# Editing a nanobody against a DUF2147 protein

The surface this nanobody covers is a patch of β-strands and adjoining loops on a DUF2147 domain-containing protein from Gammaproteobacteria. None of these binders has been made or assayed, so every structure and outcome is a computed prediction.

Target sequence: MRIIIVSTLLLSLTALAENSKDPSGLWNTFGNDGTLKSSVNVSVDNNQLFGIVNNLYNTTENNPVCLKCEGSLKGKPVLGMQVINGLRLKDDVWQKGTLLDPESGNTYKGKVWVDGDILYVRGYIGFVYQTQIWQRATTMP

Starting nanobody: QVQLQESGGGLVQPGGSLRLSCAASGTFFSRRVMGWYRQAPGKERELVASIFANDVTKYAESVEGRFTISRDNVKNTLYLQMNSLKPEDTAMYYCRDALTQSWGQGTQVTVSS

Folding the sequences together gives this model.
């Protein structure tokens, strides 16, 4: 009797491989202390990486707005705001674009890279940088 | 989905050590963002230590250098090693998965001479 364990194993390996290098999809974001902050829908279009705020968590405000943003973004809703702006892939790192932090209103030069279910999101201020760790959100448990 | 149970608290003298454990049950544990919190009488609950999906750790300033968060993905257990304990570390300690909105019963740590 032949067992079809191979087909089940192949499906599992295929799912892991699809997630390991692709930045596209829904990502959970966390505050510096590790608390769940938001989810961001990340997409690739014409070799550019974009990220749009999909949901906000642990907030008392009904419709948070970017009070500290500059220009046309000042006072705009954080939900639906573009926070990853046109990074281009070079040497396995998305770079040469910007990141927006709606809480501070600051725009940073950004680098982003994927490690399976982890997205590293690095923003630069002057001579220093900070790296956030985003966790891939599963679409279905 | 994930259920968490704290243990390992107790009474200890200043300068002593304790290791707290947080056992996870359910079908999903590895590479989750998790943390330890504490609440002293009359104070707000505060984050003490967190561990990110890539095992990067963060600590409150009051415990950095004395406390160590870690996890064992084989045993589905989160740990808090607490060294050089001080009376101000006296609190109820809780573990938490960052995605969970509820709190467990916690484990009491009491540091007194």
């Amino acid at each position: 009797m032949r067992i079809i364990i191979v087909s089940t194993l192949l499906l599992s390996l295929t799912a892991l491989a699809e997630n390991s290098k692709d930045p596209s999809g829904l990502w959970n974001t966390f505050g510096n202390d590790g608390t769940l902050k938001s989810s961001v829908n990340v997409s690739v279009d014409n070799n550019q990486l974009f990220g749009i705020v999909n949901n906000l968590y642990n907030t008392t405000e009904n419709n948070p707005v970017c009070l500290k943003c500059e220009g046309s973004l000042k006072g705009k809703p954080v939900l639906g705001m573009q926070v990853i702006n046109g990074l281009r892939l070079k040497d396995d790192v998305w770079q040469k674009g910007t990141l927006l932090d709606p809480e501070s209103g600051n725009t940073y030069k950004g680098k982003v890279w994927v490690d399976g279910d982890i997205l590293y999101v690095r923003g630069y201020i002057g001579f220093v940088y900070q790296t956030q760790i985003w966790q891939r959100a599963t679409t279905m448990p | 989905q994930v259920q968490l149970q704290e243990s390992g608290g107790g009474l200890v003298q200043p300068g002593g050590s304790l290791r707290l454990s947080c056992a996870a049950s359910g079908t999903f544990f590895s590479r989750r963002v998790m943390g330890w919190y504490r609440q002293a009488p009359g104070k707000e609950r505060e984050l003490v230590a967190s561990i990110f999906a890539n095992d990067v750790t963060k600590y409150a300033e009051s415990v950095e250098g004395r406390f160590t968060i870690s996890r064992d993905n084989v045993k589905n257990t989160l740990y808090l090693q607490m060294n050089s304990l001080k009376p101000e570390d006296t609190a109820m300690y809780y573990c938490r998965d960052a995605l969970t909105q509820s709190w467990g019963q916690g484990t009491q740590v009491t540091v007194s001479s």

Residues are numbered sequentially along each chain, without an antibody numbering scheme. Each variant is compared with the working design, the best so far. At first that is the starting nanobody, which has no reliable placement on the target.

## A53L+K58L

What do two leucines in CDR2 do?

Result: Predicted binding is reduced. Both edits add hydrophobic surface, and one removes a positive charge. Neither version docks reliably, so contacts cannot explain the difference. The starting design stays.

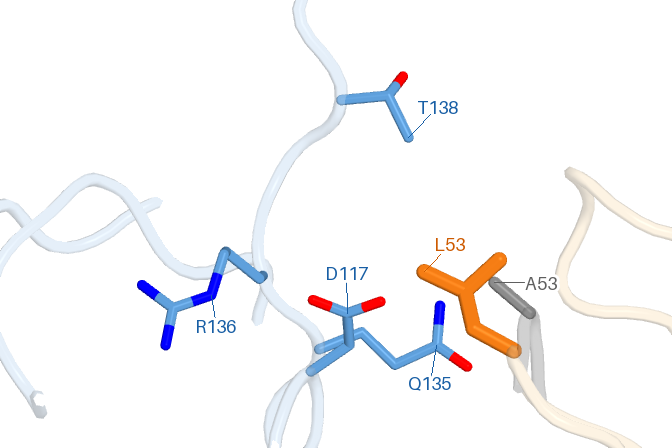
A53L near target Asp117 and Gln135, with the old side chain gray, the new one orange and target residues blue. These views use one predicted model apiece and draw its polar contacts as dashes; the text goes by what most predictions agree on, which may be fewer bonds.

## S50R+A98S

How does an arginine in CDR2 fare alongside a serine in CDR3?

Result: The predicted effect is negative. The pair adds a long charged side chain and a small polar one, but the binding position remains uncertain and the cause is unclear. Both are dropped.

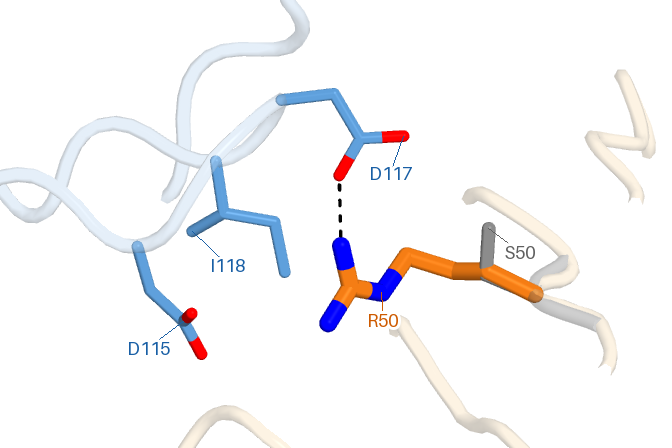
S50R with target Asp115, Asp117 and Ile118.

## F28L+L99Y

What if CDR1 gives up an aromatic ring and CDR3 gains one?

Result: Predicted binding is improved, and a credible complex appears. The binder's Tyr99 rests against target Phe30 and Leu36 and hydrogen-bonds to Asn28, while its Leu28 only grazes target Met140. A ring with a polar tip plausibly suits this mixed patch, though neither edit is tested alone. Both enter the working design.

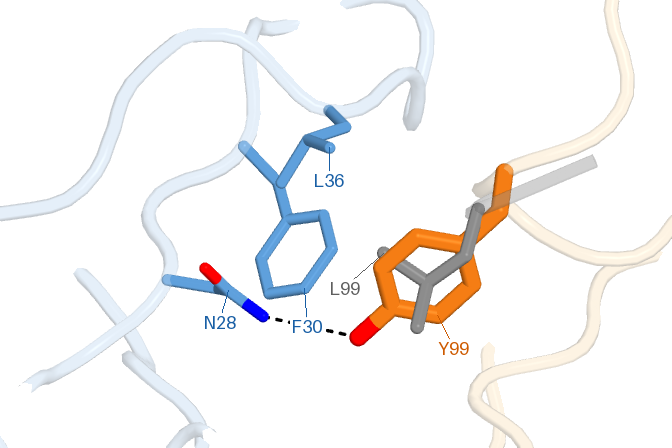
L99Y with target Asn28, Phe30 and Leu36.

## A53G+R96D

What follows from removing a CDR2 methyl group and reversing a CDR3 charge?

Result: The modelled interaction gets much weaker, and the docking becomes unreliable. Binder Ala53 lies lightly against target Asp117, Ile118 and Gln135, and binder Arg96 brushes Thr35. Such slight contacts explain little; added loop flexibility or repulsion from the target's Asp33 might contribute. Neither edit is kept.

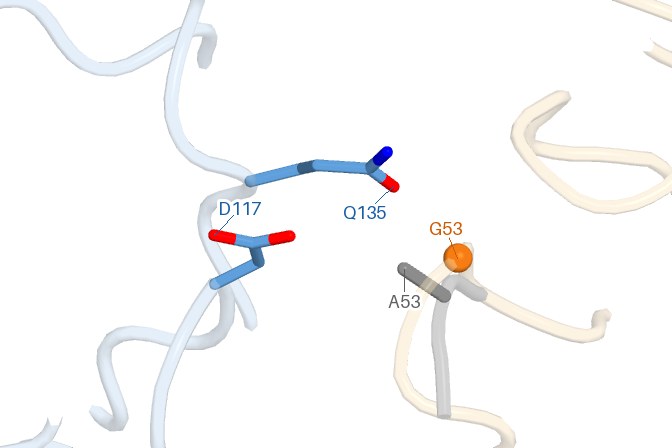
A53G with target Asp117 and Gln135.

## A53P

How does proline do at the same CDR2 position?

Result: This edit is predicted to destabilize the complex greatly, leaving no dependable pose. Proline restricts the backbone and lacks an amide hydrogen, which may suit the spot beside target Gln135 poorly. Alanine stays.

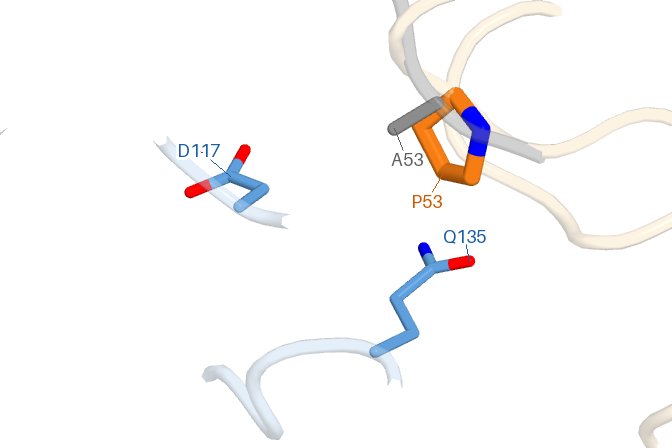
A53P with target Asp117 and Gln135.

## F52L+Y99E

What happens when aromatics in CDR2 and CDR3 become leucine and glutamate?

Result: Predicted binding is sharply reduced. In the working design, Phe52 covers target Phe30, Ile118 and Ile133, and Tyr99 meets Phe30, Leu36 and Asn28. The variant has no settled placement, plausibly because it takes two rings off a hydrophobic surface and puts a charge there. It is discarded.

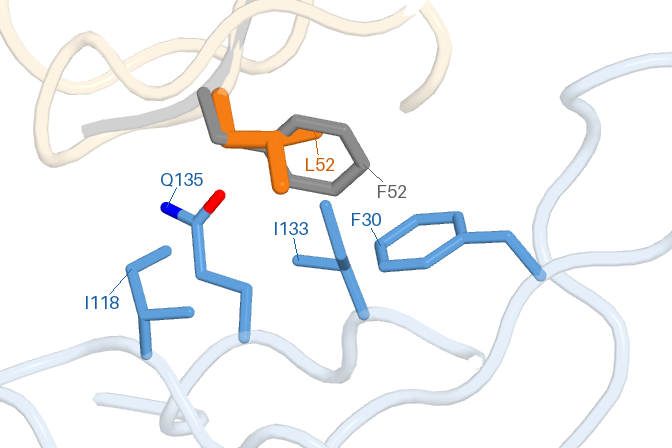
F52L with target Phe30, Ile118 and Ile133.

## F52I+N54G

What about isoleucine and glycine together in CDR2?

Result: The predicted effect is strongly negative, with no trustworthy pose. Binder Asn54 only skims target Asp115 and Asp117, so the likelier cause is losing the broad face of Phe52 against target Phe30, Ile118 and Ile133. The working design is unchanged.

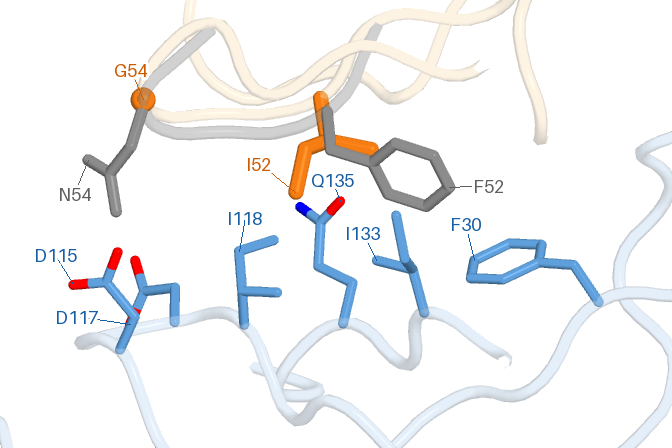
F52I+N54G with target Phe30, Asp115, Asp117, Ile118 and Ile133.

## V33I+R96A

How does a larger CDR1 side chain combine with a smaller one in CDR3?

Result: The variant is expected to be a much weaker binder and cannot be placed reliably. Binder Val33 nestles against target Phe30 and Gln135, where an extra carbon may not fit. Alternatively, binder Arg96 may matter more than its faint contact with Thr35 suggests. Both edits are set aside.

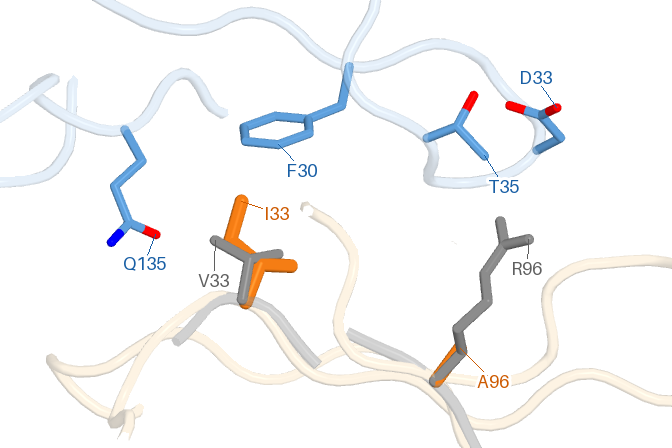
V33I+R96A with target Phe30, Asp33, Thr35 and Gln135.

## R32N+Q101S

What do shorter polar residues in CDR1 and CDR3 bring?

Result: Predicted binding is greatly improved. Binder position 32 has no lasting target contact before or after, and Ser101 gives up the hydrogen bond from Gln101 to target Asn58. Binder Tyr99 also loses its bond to Asn28, but Ala53 now presses against target Gln135 and hydrogen-bonds to it through the backbone. The gain thus seems indirect, perhaps a reseating of the loops. Both edits are carried forward.

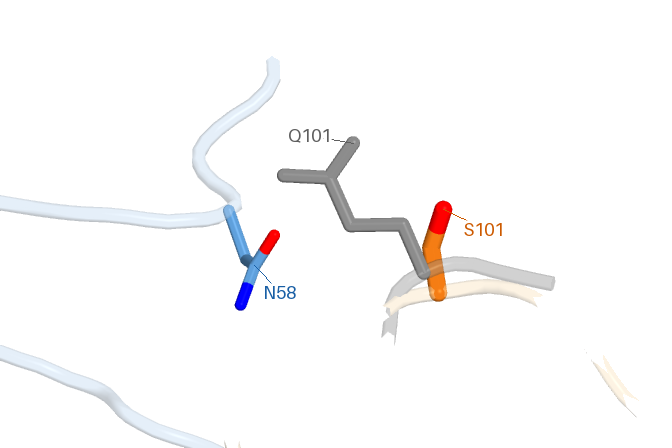
Q101S with target Asn58.

## V56Q

What does glutamine do in place of a CDR2 valine?

Result: The modelled interaction gets far weaker, and the pose becomes uncertain. Binder Val56 sits at the edge of target Ile118, Tyr120 and Ile133. A longer, polar side chain probably matches this largely hydrophobic group badly. Valine is retained.

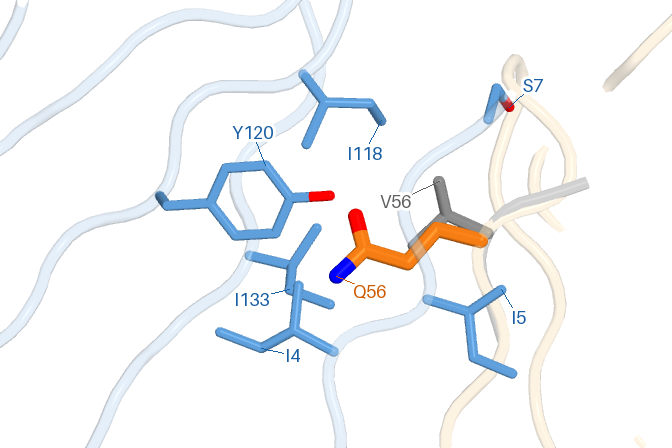
V56Q with target Ile118, Tyr120 and Ile133.

## A98F

What comes of adding another aromatic ring to CDR3?

Result: Predicted binding is severely reduced, and no clear docking remains. Binder Ala98 tucks against target Phe30 and shares a backbone-to-backbone hydrogen bond with Leu36. So close an approach probably leaves no room for a ring. Alanine remains.

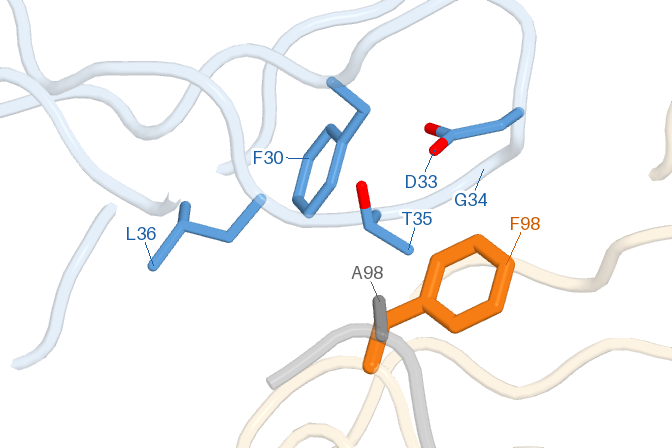
A98F with target Phe30, Thr35 and Leu36.

## F52Y+Y99H

What if the rings in CDR2 and CDR3 are exchanged for other aromatics?

Result: The pair is predicted to destabilize the complex. Binder Tyr52 keeps the contacts of Phe52 with target Phe30 and Ile133, but His99 holds only Leu36 and loses Phe30. Binder Leu47 also parts from target Asp33. The smaller, more polar histidine is the likelier cause, though it is not isolated. Neither edit is adopted.

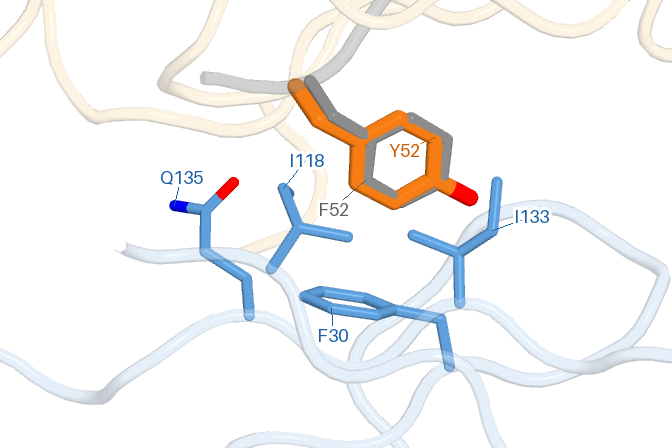
F52Y with target Phe30, Ile118 and Ile133.

## R31S+V56I

How does serine in CDR1 fare with isoleucine in CDR2?

Result: The predicted effect is negative. Binder Ser31 preserves the backbone hydrogen bond to target Gln135 but loses the salt bridge from Arg31 to Asp117. Binder Ile56 makes the same light contacts as valine, so the missing charge pair probably explains the decline. The working design stands.

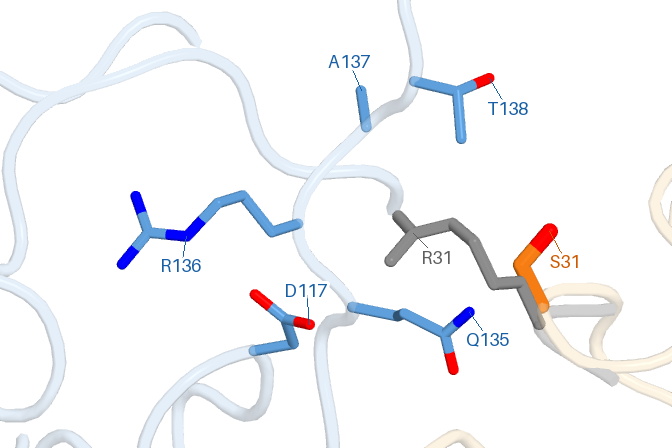
R31S with target Asp117 and Gln135.

## N54G

What does glycine at CDR2 position 54 do by itself?

Result: This variant is expected to be a stronger binder. Neither Asn54 nor Gly54 holds a steady target contact here, so contacts offer no explanation; glycine may ease the turn of the loop. The gain also points to F52I as the trouble in the earlier pair, although the background has since changed. Gly54 joins the working design.

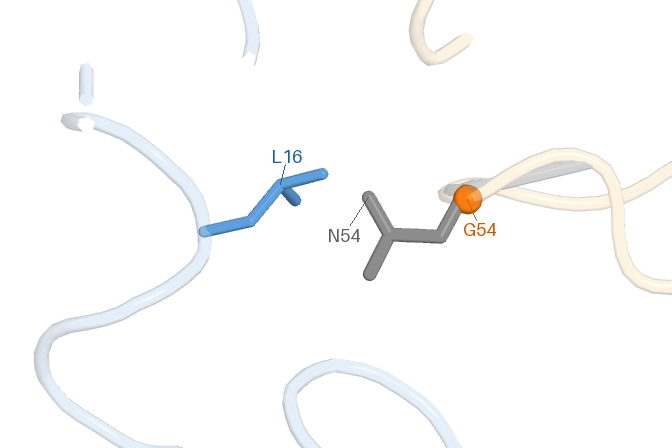
N54G with target Leu16.

## G54R+T100S

What about arginine at that position, with serine in CDR3?

Result: Predicted binding is essentially unchanged. Where glycine makes no lasting contact, binder Arg54 forms a salt bridge with target Asp115 and a hydrogen bond to its backbone. Binder position 100 stays clear of the target either way. The new bonds may merely offset the loss of glycine's flexibility, and the pair is not taken up.

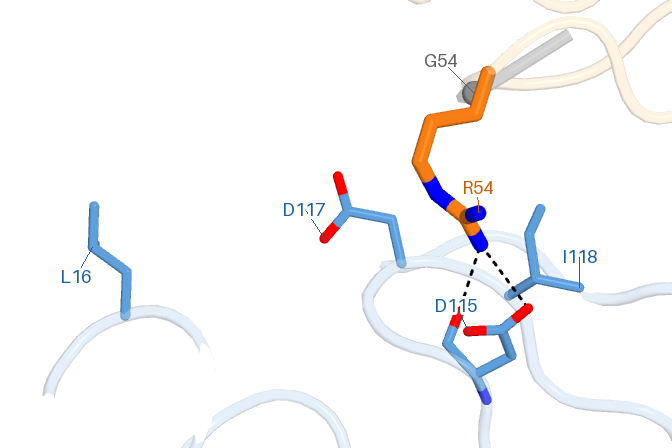
G54R with target Asp115 and Asp117.

## F52L+T100P

How does leucine in CDR2 combine with proline in CDR3?

Result: The modelled interaction gets much weaker, with no reliable placement. The ring of binder Phe52, which lies against target Phe30 and Ile133, is again removed. Binder Thr100 has no steady contact, but proline could distort the loop beside Tyr99, so the blame may be shared. Both edits are dropped.

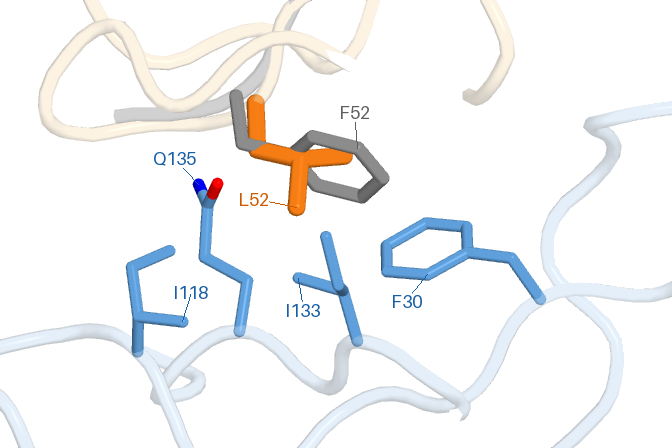
F52L with target Phe30, Ile118 and Ile133.

## What this target wants from a binder

The best design carries F28L, R32N, N54G, L99Y and Q101S. Its predicted binding is far better than that of the start, and its interface is modelled with confidence.

Final nanobody: QVQLQESGGGLVQPGGSLRLSCAASGTLFSRNVMGWYRQAPGKERELVASIFAGDVTKYAESVEGRFTISRDNVKNTLYLQMNSLKPEDTAMYYCRDAYTSSWGQGTQVTVSS

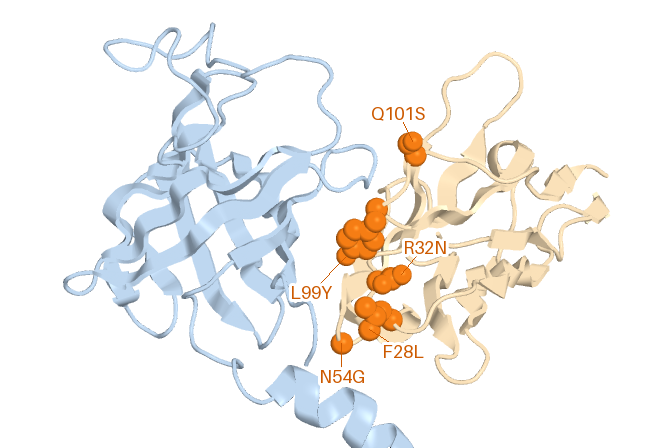
The whole final complex, with the target pale blue, the binder pale orange and the changed side chains as orange spheres.

The predictions favor hydrophobic cover around target Phe30, supplied by binder Val33, Phe52, Ala98 and Tyr99. Positions 52 and 99 appear to want large aromatic rings, which also reach target Ile133 and Leu36 respectively. Binder Val56 adds a compact nonpolar contact with Ile118.

Polar contacts surround this center. Binder Arg31 pairs with target Asp117, the backbones of Arg31 and Ala53 bond to Gln135, and the backbone of Ala98 bonds to that of Leu36. Binder Tyr37 and Lys58 bond to the target backbone at Asp33 and Thr131. Glycine suits binder position 54, where an added salt bridge brings no clear predicted gain.

The models argue against a ring at binder position 98, proline at 53 and glutamine at 56. Paired edits also suggest avoiding aliphatic residues at 52, glutamate or histidine at 99, and the loss of Arg31 or Arg96.